# Exploring a nanobody interface with a MORN repeat protein

Our target is the MORN repeat protein from Schleiferia thermophila.

Target sequence: MWVTKNAYRPKHPKFSIPKEPFKANELINNHLLYVSTKKFVNYDGSVVIGYMGFYSDGRMIIDNTWEKEMSQTLNERNSFNTASSIGYYTTNGNTIKMEYFLPGDGGRYETREGIIKKDTIILIEKIPQPLRKEIRSDTLVKSSYPLQDN

Starting nanobody, numbered sequentially along the chain: QVQLVESGGGLVQAGGSLRLSCAASGRTSSIIYMGWFRQAPGKERESVAAISADGGDTHYADSVKGRFTISRDNSKNTVYLQMNSLKPEDTAVYYCAAEVRPPYSPYDTDLYWGQGTQVTVSS

Modelled complex:
């Protein structure tokens, strides 16, 4: 595990997404961040908002922000080099598959699928969580915040 | 990190009652669900009951519905399992679990477990 200014990265990346040349997909905007339409409210009342960014070369970022700090966070942690978590994605028609690295607790890789609908990406939870018993659907909408090329 | 500590287990006669407690510490503001699982000797761990962070969503296994009640005390980051009308089949180690949102993704969760507390129901 190694550290950038704002984030940890795996020292020896083990992403499983294929090495095949990336196929560009016009349904995905590669210049703007996608921001969650739902707010995640913690026990103490604090509010977290999630966001993602997708590059034309198949790289992606995923991160979150405290709601009170959203403008600052989305302008500071908006690139592959500055986001807390990074990964790779592929698409097939309107389906998107993502694999990203979560740095906490020694790090782990996660996969996620979603459906692209116009300016929206609808995330699908594929495996029910042990405590909830039901599958959730979360959404992100294209915003005015830029995805930076770093 | 979240740490979970169970208490309240013990030996009780069939038809009796016990109340389990689970105290959470650490990054408790990021907990979104807490619940109870149990594991009897030679069996797989199974879900018993769960409650959401805001208390508005509860779930129970069919085998305990009507007999067990999960509740929370938000001021103490503690959940309780009130177990009434206990049967020998309820004998197991009971584990507290917490589902937590990690700081790097609101879309993913981590699951934390307590050490377990033994409940033994004699006939």
């Amino acid at each position: 595990m190694w550290v950038t200014k704002n984030a940890y990265r795996p020292k020896h990346p083990k992403f499983s997404i294929p090495k095949e040349p990336f196929k560009a997909n016009e349904l995905i905007n590669n210049h703007l961040l996608y921001v969650s339409t739902k707010k995640f409210v913690n026990y103490d009342g604090s509010v977290v908002i999630g966001y993602m960014g997708f590059y034309s070369d198949g790289r992606m970022i995923i991160d979150n922000t405290w709601e009170k700090e959203m403008s600052q966070t989305l302008n500071e942690r908006n690139s592959f080099n500055t986001a807390s978590s990074i990964g790779y994605y592929t698409t097939n028609g309107n389906t998107i598959k993502m694999e990203y690295f979560l740095p906490g607790d020694g790090g782990r890789y996660e996969t996620r699928e979603g459906i692209i609908k116009k300016d929206t990406i609808i995330l699908i939870e594929k495996i029910p969580q042990p405590l909830r018993k039901e599958i959730r659907s979360d959404t992100l909408v294209k915003s005015s915040y830029p995805l930076q090329d770093n | 990190q979240v740490q979970l500590v169970e208490s309240g287990g013990g030996l009780v006669q069939a038809g009796g009652s016990l109340r389990l407690s689970c105290a959470a510490s650490g990054r408790t503001s990021s907990i979104i669900y807490m619940g109870w699982f149990r594991q009897a000797p030679g069996k797989e761990r199974e879900s018993v009951a769960a409650i959401s962070a805001d208390g508005g969503d509860t779930h129970y296994a069919d085998s305990v519905k009507g007999r067990f009640t999960i509740s929370r005390d938000n001021s103490k980051n503690t959940v309780y399992l009130q177990m009434n009308s206990l049967k020998p089949e309820d004998t197991a180690v009971y584990y507290c679990a917490a589902e937590v949102r990690p700081p790097y993704s609101p879309y993913d969760t981590d699951l934390y477990w307590g050490q377990g507390t033994q409940v033994t129901v004699s006939s």

Every structure and binding outcome here is a computational prediction rather than a measurement.

## S105K and Y112E

The S105K and Y112E replacements reduce predicted affinity for the target. In the parent, our best design so far, CDR3 residue S105 grazes target I62, N64, Y100 and L102, while Y112 hydrogen-bonds to target D105. The mutant has no reliable pose. Lysine may crowd a largely hydrophobic patch, or glutamate may repel that aspartate.

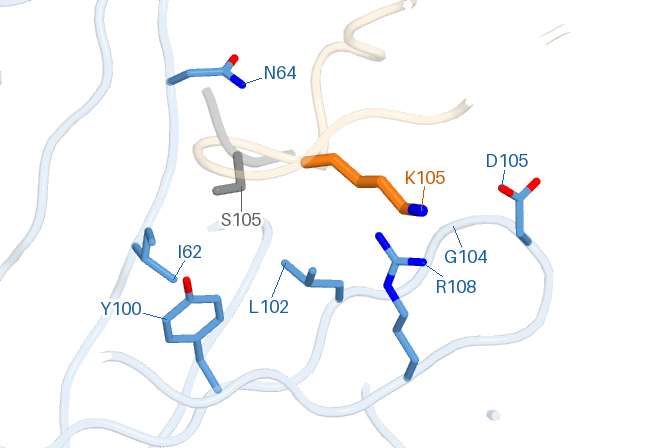
Here is S105K, with the old side chain gray, the new one orange, and target residues including I62, Y100 and L102 blue. In every panel, a dashed line is a polar contact in that particular model; the text counts only contacts that most of the models share.

## G35L and Y107N

G35L with Y107N likely makes a looser binder than the parent, by prediction. Binder G35 only brushes target L131, but Y107 nestles among target F40, M52, I62, L123 and L140. The mutant cannot be placed confidently. We suspect asparagine is too small and polar for that pocket, though the added leucine may also matter.

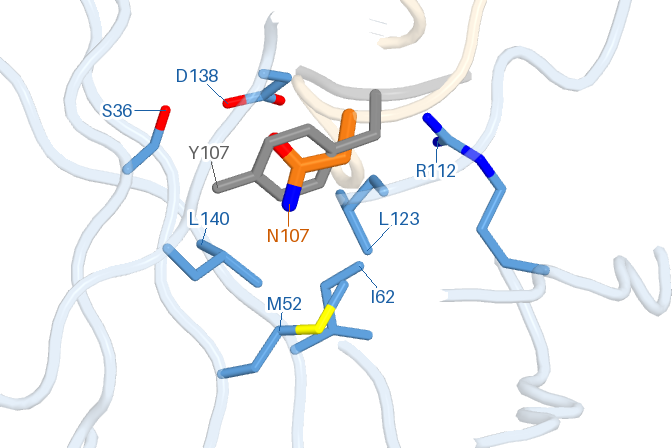
Y107N is shown with target M52, I62, L123 and L140.

## A53R and P106D

It would seem that A53R and P106D leave predicted affinity lower. Binder A53, in CDR2, rests against target Y43, and P106, in CDR3, against target F40, G50 and N64. Both replacements put charge where a compact nonpolar residue sits. That could be costly, but we have no dependable pose to check.

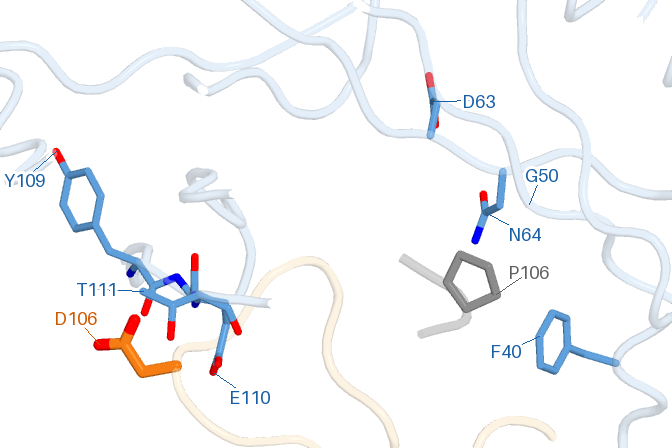
P106D is laid onto the parent's pose, with target F40, G50 and N64.

## H59L and Y104K

Predicted binding after H59L and Y104K is reduced, tentatively. In the parent, H59 in CDR2 lies against target K133, and Y104 in CDR3 against target S84 and P103. Losing either flat ring could weaken packing, although the mutant's placement is too uncertain to tell.

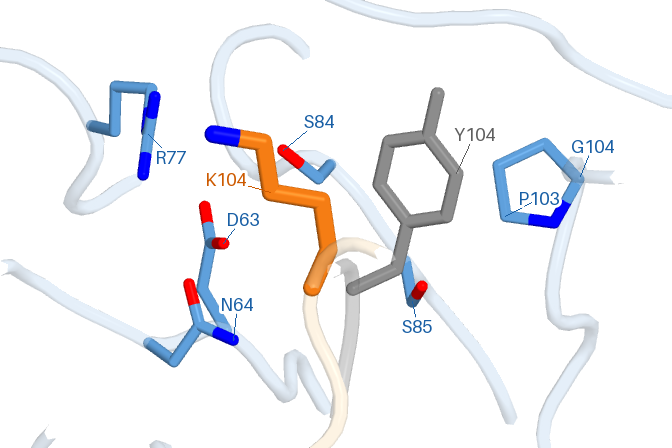
Y104K appears with target S84, S85 and P103.

## Y104H and D110E

The mutant carrying Y104H and D110E underperforms the parent in predicted binding. Binder D110 forms a salt bridge with target R108, close to the negative charge of target D105. A longer acid might upset that balance, while histidine offers target S84 and P103 a smaller ring. Again, no convincing pose emerges.

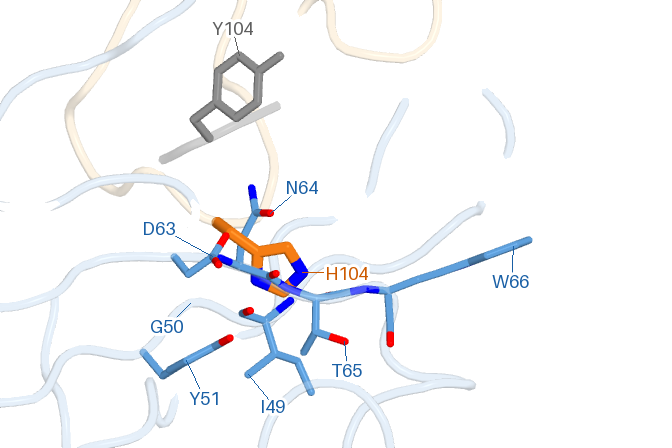
Y104H is laid onto the parent's pose, with target D63, N64 and W66.

## S105I and Y107H

The S105I and Y107H replacements reduce computed affinity, leaving no trustworthy pose. Histidine probably fills the hydrophobic pocket less well than binder Y107, which also hydrogen-bonds to the backbone of target G50. Isoleucine, meanwhile, adds branched bulk where serine makes only light contact. We cannot separate these effects.

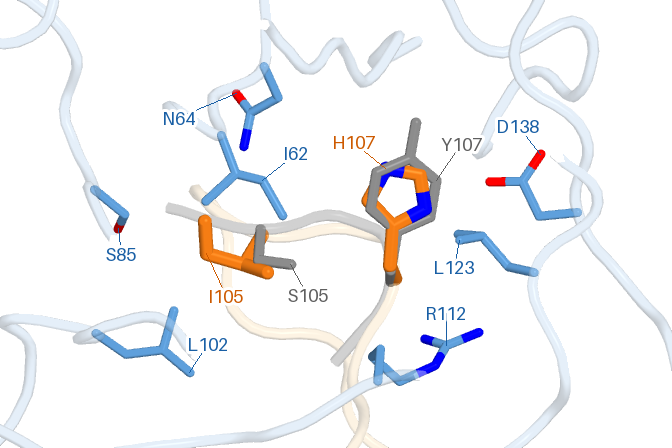
Y107H and S105I are shown with target I62, L102, R112 and L123.

## L111H and Y112F

L111H with Y112F likely makes the binder neither tighter nor looser in the prediction, so we keep the starting parent. At the end of CDR3, H111 retains contact with target P130 but loses L131, and F112 lacks the hydroxyl that bonds to target D105. Binder I31 also leaves target Y43. Apparently these contacts are dispensable here.

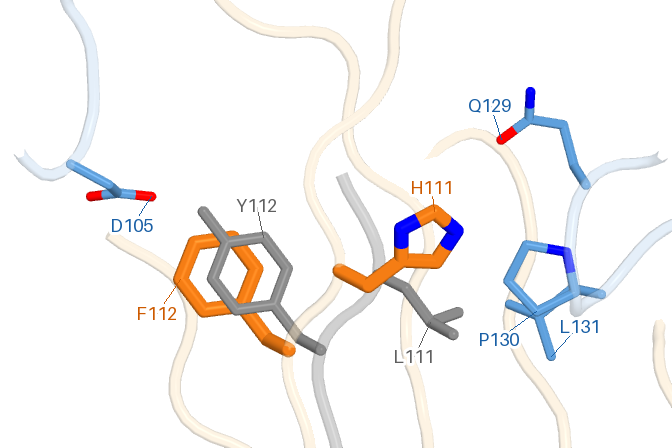
L111H and Y112F appear with target D105, P130 and L131.

## S29I and D54V

It would seem that S29I and D54V leave predicted affinity higher, and this mutant becomes the parent. In CDR2, D54 has no steady partner, whereas V54 packs against target N42 and Y43. In CDR1, I29 keeps contact with target D44 but loses a backbone hydrogen bond to target Y43.

Elsewhere, binder Y104 gains target L102, binder I31 and R72 leave target Y43, and binder Q1 loses its bond to target D105. Added nonpolar surface around the target's Y43 loop plausibly outweighs the losses, but the credit belongs to the pair.

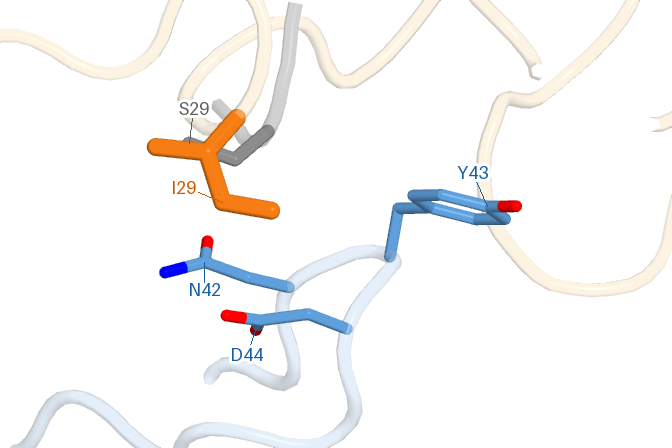
S29I is shown with target N42, Y43 and D44.

## P103T and P106V

Modelled binding after P103T and P106V is reduced, tentatively. Binder T103 gains a backbone hydrogen bond to target N64, and V106 exchanges target G50 for V48. Between them, binder Y104 loses target S85 and L102, although new contacts form elsewhere. This mixed picture does not settle the cause. Proline restricts the backbone, so removing both may make CDR3 too flexible.

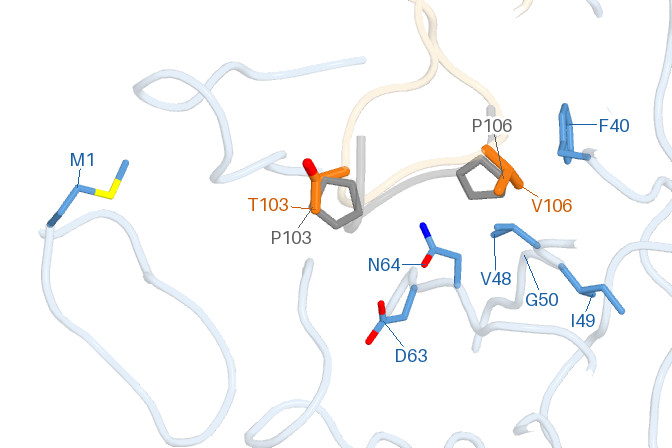
P106V and P103T appear with target F40, V48, G50 and N64.

## A50T and Y104S

The mutant carrying A50T and Y104S outperforms the parent in predicted binding, and we carry both forward. T50, in CDR2, touches target L131 just as alanine does. S104 gives up tyrosine's contacts with target L102, P103 and G104, but touches target S84, bonds to S85 and pairs backbone to backbone with D63.

Its neighbours settle in too: binder P103 meets the target's own P103, and binder S105 meets target L102. A smaller residue may let the loop sit closer, though threonine could also contribute.

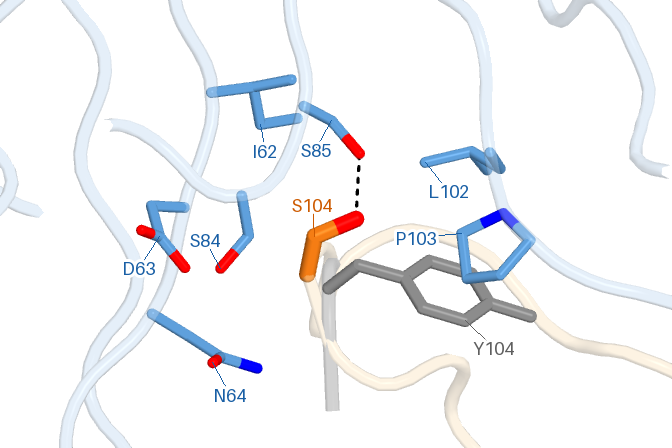
Y104S is shown with target D63, S84, S85 and P103.

## Y33E and S104N

The Y33E and S104N replacements sharply reduce predicted affinity. N104 still bonds to target S85 but loses the backbone pairing with target D63. In CDR1, E33 still touches target L131 and R132, while binder T28 and I29 lose target Y43. Extra bulk at 104, or a charge replacing the ring at 33, could be responsible.

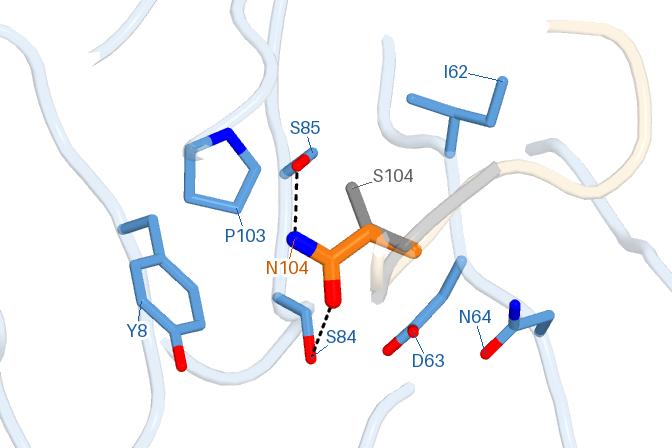
S104N appears with target D63, S84, S85 and P103.

## A98P and D110E

A98P with D110E likely makes a far looser binder than the parent, by prediction. The whole pose changes. Binder E110 pairs with target R132 instead of R108 and sits near the like charge of target E125, while position 98 moves from grazing target L131 to grazing Y43. Proline may distort the base of CDR3, or the longer acid may fit the original site poorly.

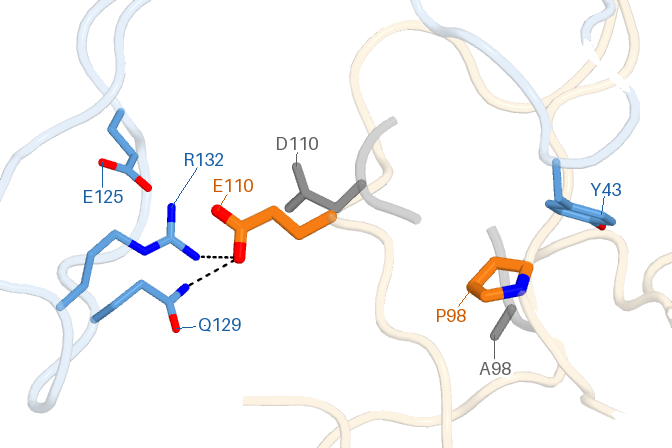
D110E and A98P are shown with target Y43, E125 and R132, with the parent laid onto the new pose.

## Y33E and D110R

It would seem that Y33E and D110R leave computed affinity much lower. Binder E33 gains a salt bridge with target R132, and R110 gains one with target D105. But R110 now faces the like charge of target R108, the aspartate's former partner. CDR1 contacts also shift, with binder I31 replacing T28 and I29 against target Y43. New salt bridges, we infer, need not repay what they displace.

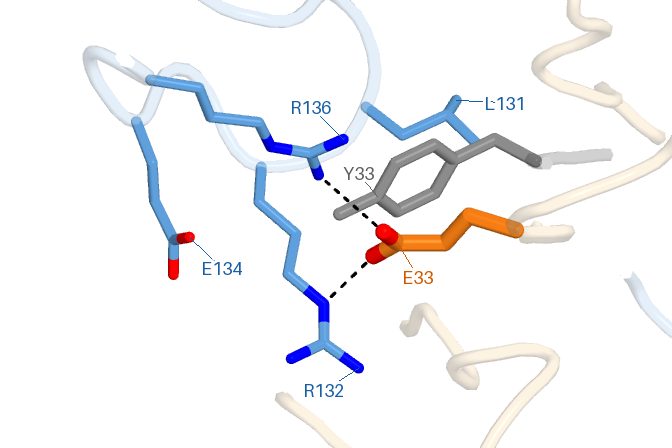
Y33E appears with target L131, R132, E134 and R136.

## I32L and L111I

Predicted binding after I32L and L111I is reduced, tentatively. Binder L32 still skims target R136, and I111 still meets target P130 and L131, so local contacts do not explain it. The effect may be indirect: binder T28, I29 and V54 all lose target Y43, and binder D110 approaches the like charge of target D105.

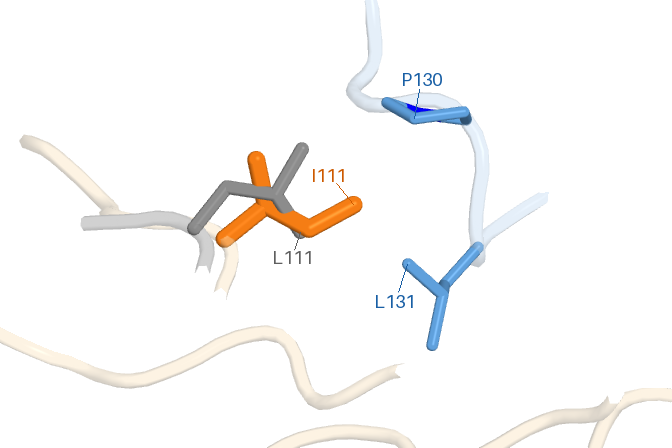
L111I is shown with target P130 and L131.

## Y107W and Y112F

The mutant carrying Y107W and Y112F outperforms the parent in predicted binding and takes its place. W107 occupies the same pocket and keeps its backbone bond to target R112. It loses target S36 but adds packing against Y51 and L140 and a hydrogen bond to D138. F112 only brushes target D105, and binder L111 leaves target L131. The larger ring plausibly fills the pocket better, although no mutant tests it alone.

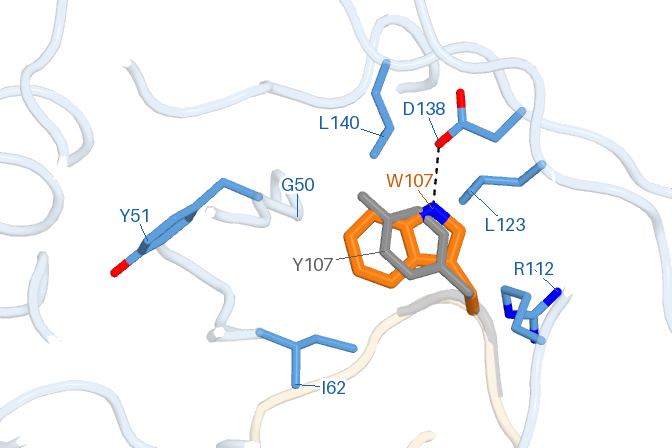
Y107W appears with target Y51, I62, L123, D138 and L140.

## S29I, A50T, D54V, Y104S, Y107W and Y112F together

These replacements give our best design overall. Its predicted binding is far better than the starting nanobody's, and its interface is modelled with moderate confidence.

Final sequence: QVQLVESGGGLVQAGGSLRLSCAASGRTISIIYMGWFRQAPGKERESVATISAVGGDTHYADSVKGRFTISRDNSKNTVYLQMNSLKPEDTAVYYCAAEVRPPSSPWDTDLFWGQGTQVTVSS

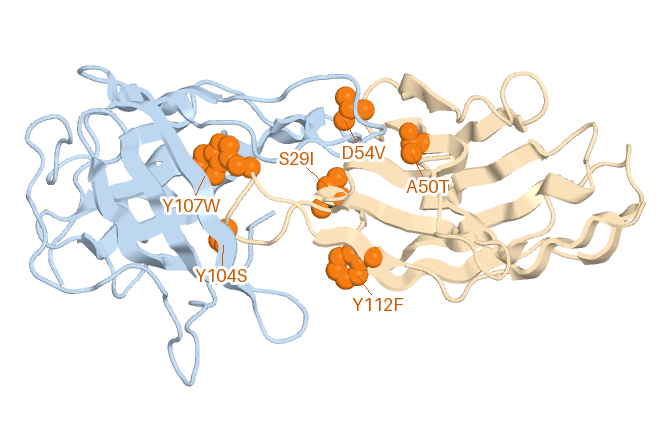
The whole final complex shows the target pale blue, the binder pale orange, and side chains that differ from the start as orange spheres.

So what does this target want? Our replacements come in pairs, so preferences at single positions remain inferences. In CDR3, the predictions favor a large aromatic at binder 107, filling the pocket lined by target F40, M52, I62 and L123. They favor prolines at binder 103 and 106, with a small serine at 104 whose backbone meets target D63. Binder D108, never varied, pairs with target R112, and aspartate at binder 110 suits target R108.

Outside CDR3, they favor nonpolar side chains at binder 29 and 54 around target Y43, tyrosine at 33 against target R132, and threonine at 50 beside target L131. Binder 111 and 112 seem to contribute less.

The predictions disfavor pairs that shrink the ring at binder 107, remove those prolines, lengthen or reverse the charge at 110, or introduce charge at 33, 53, 105 or 106. Even conservative replacements deserve caution when they loosen the modelled grip on target Y43.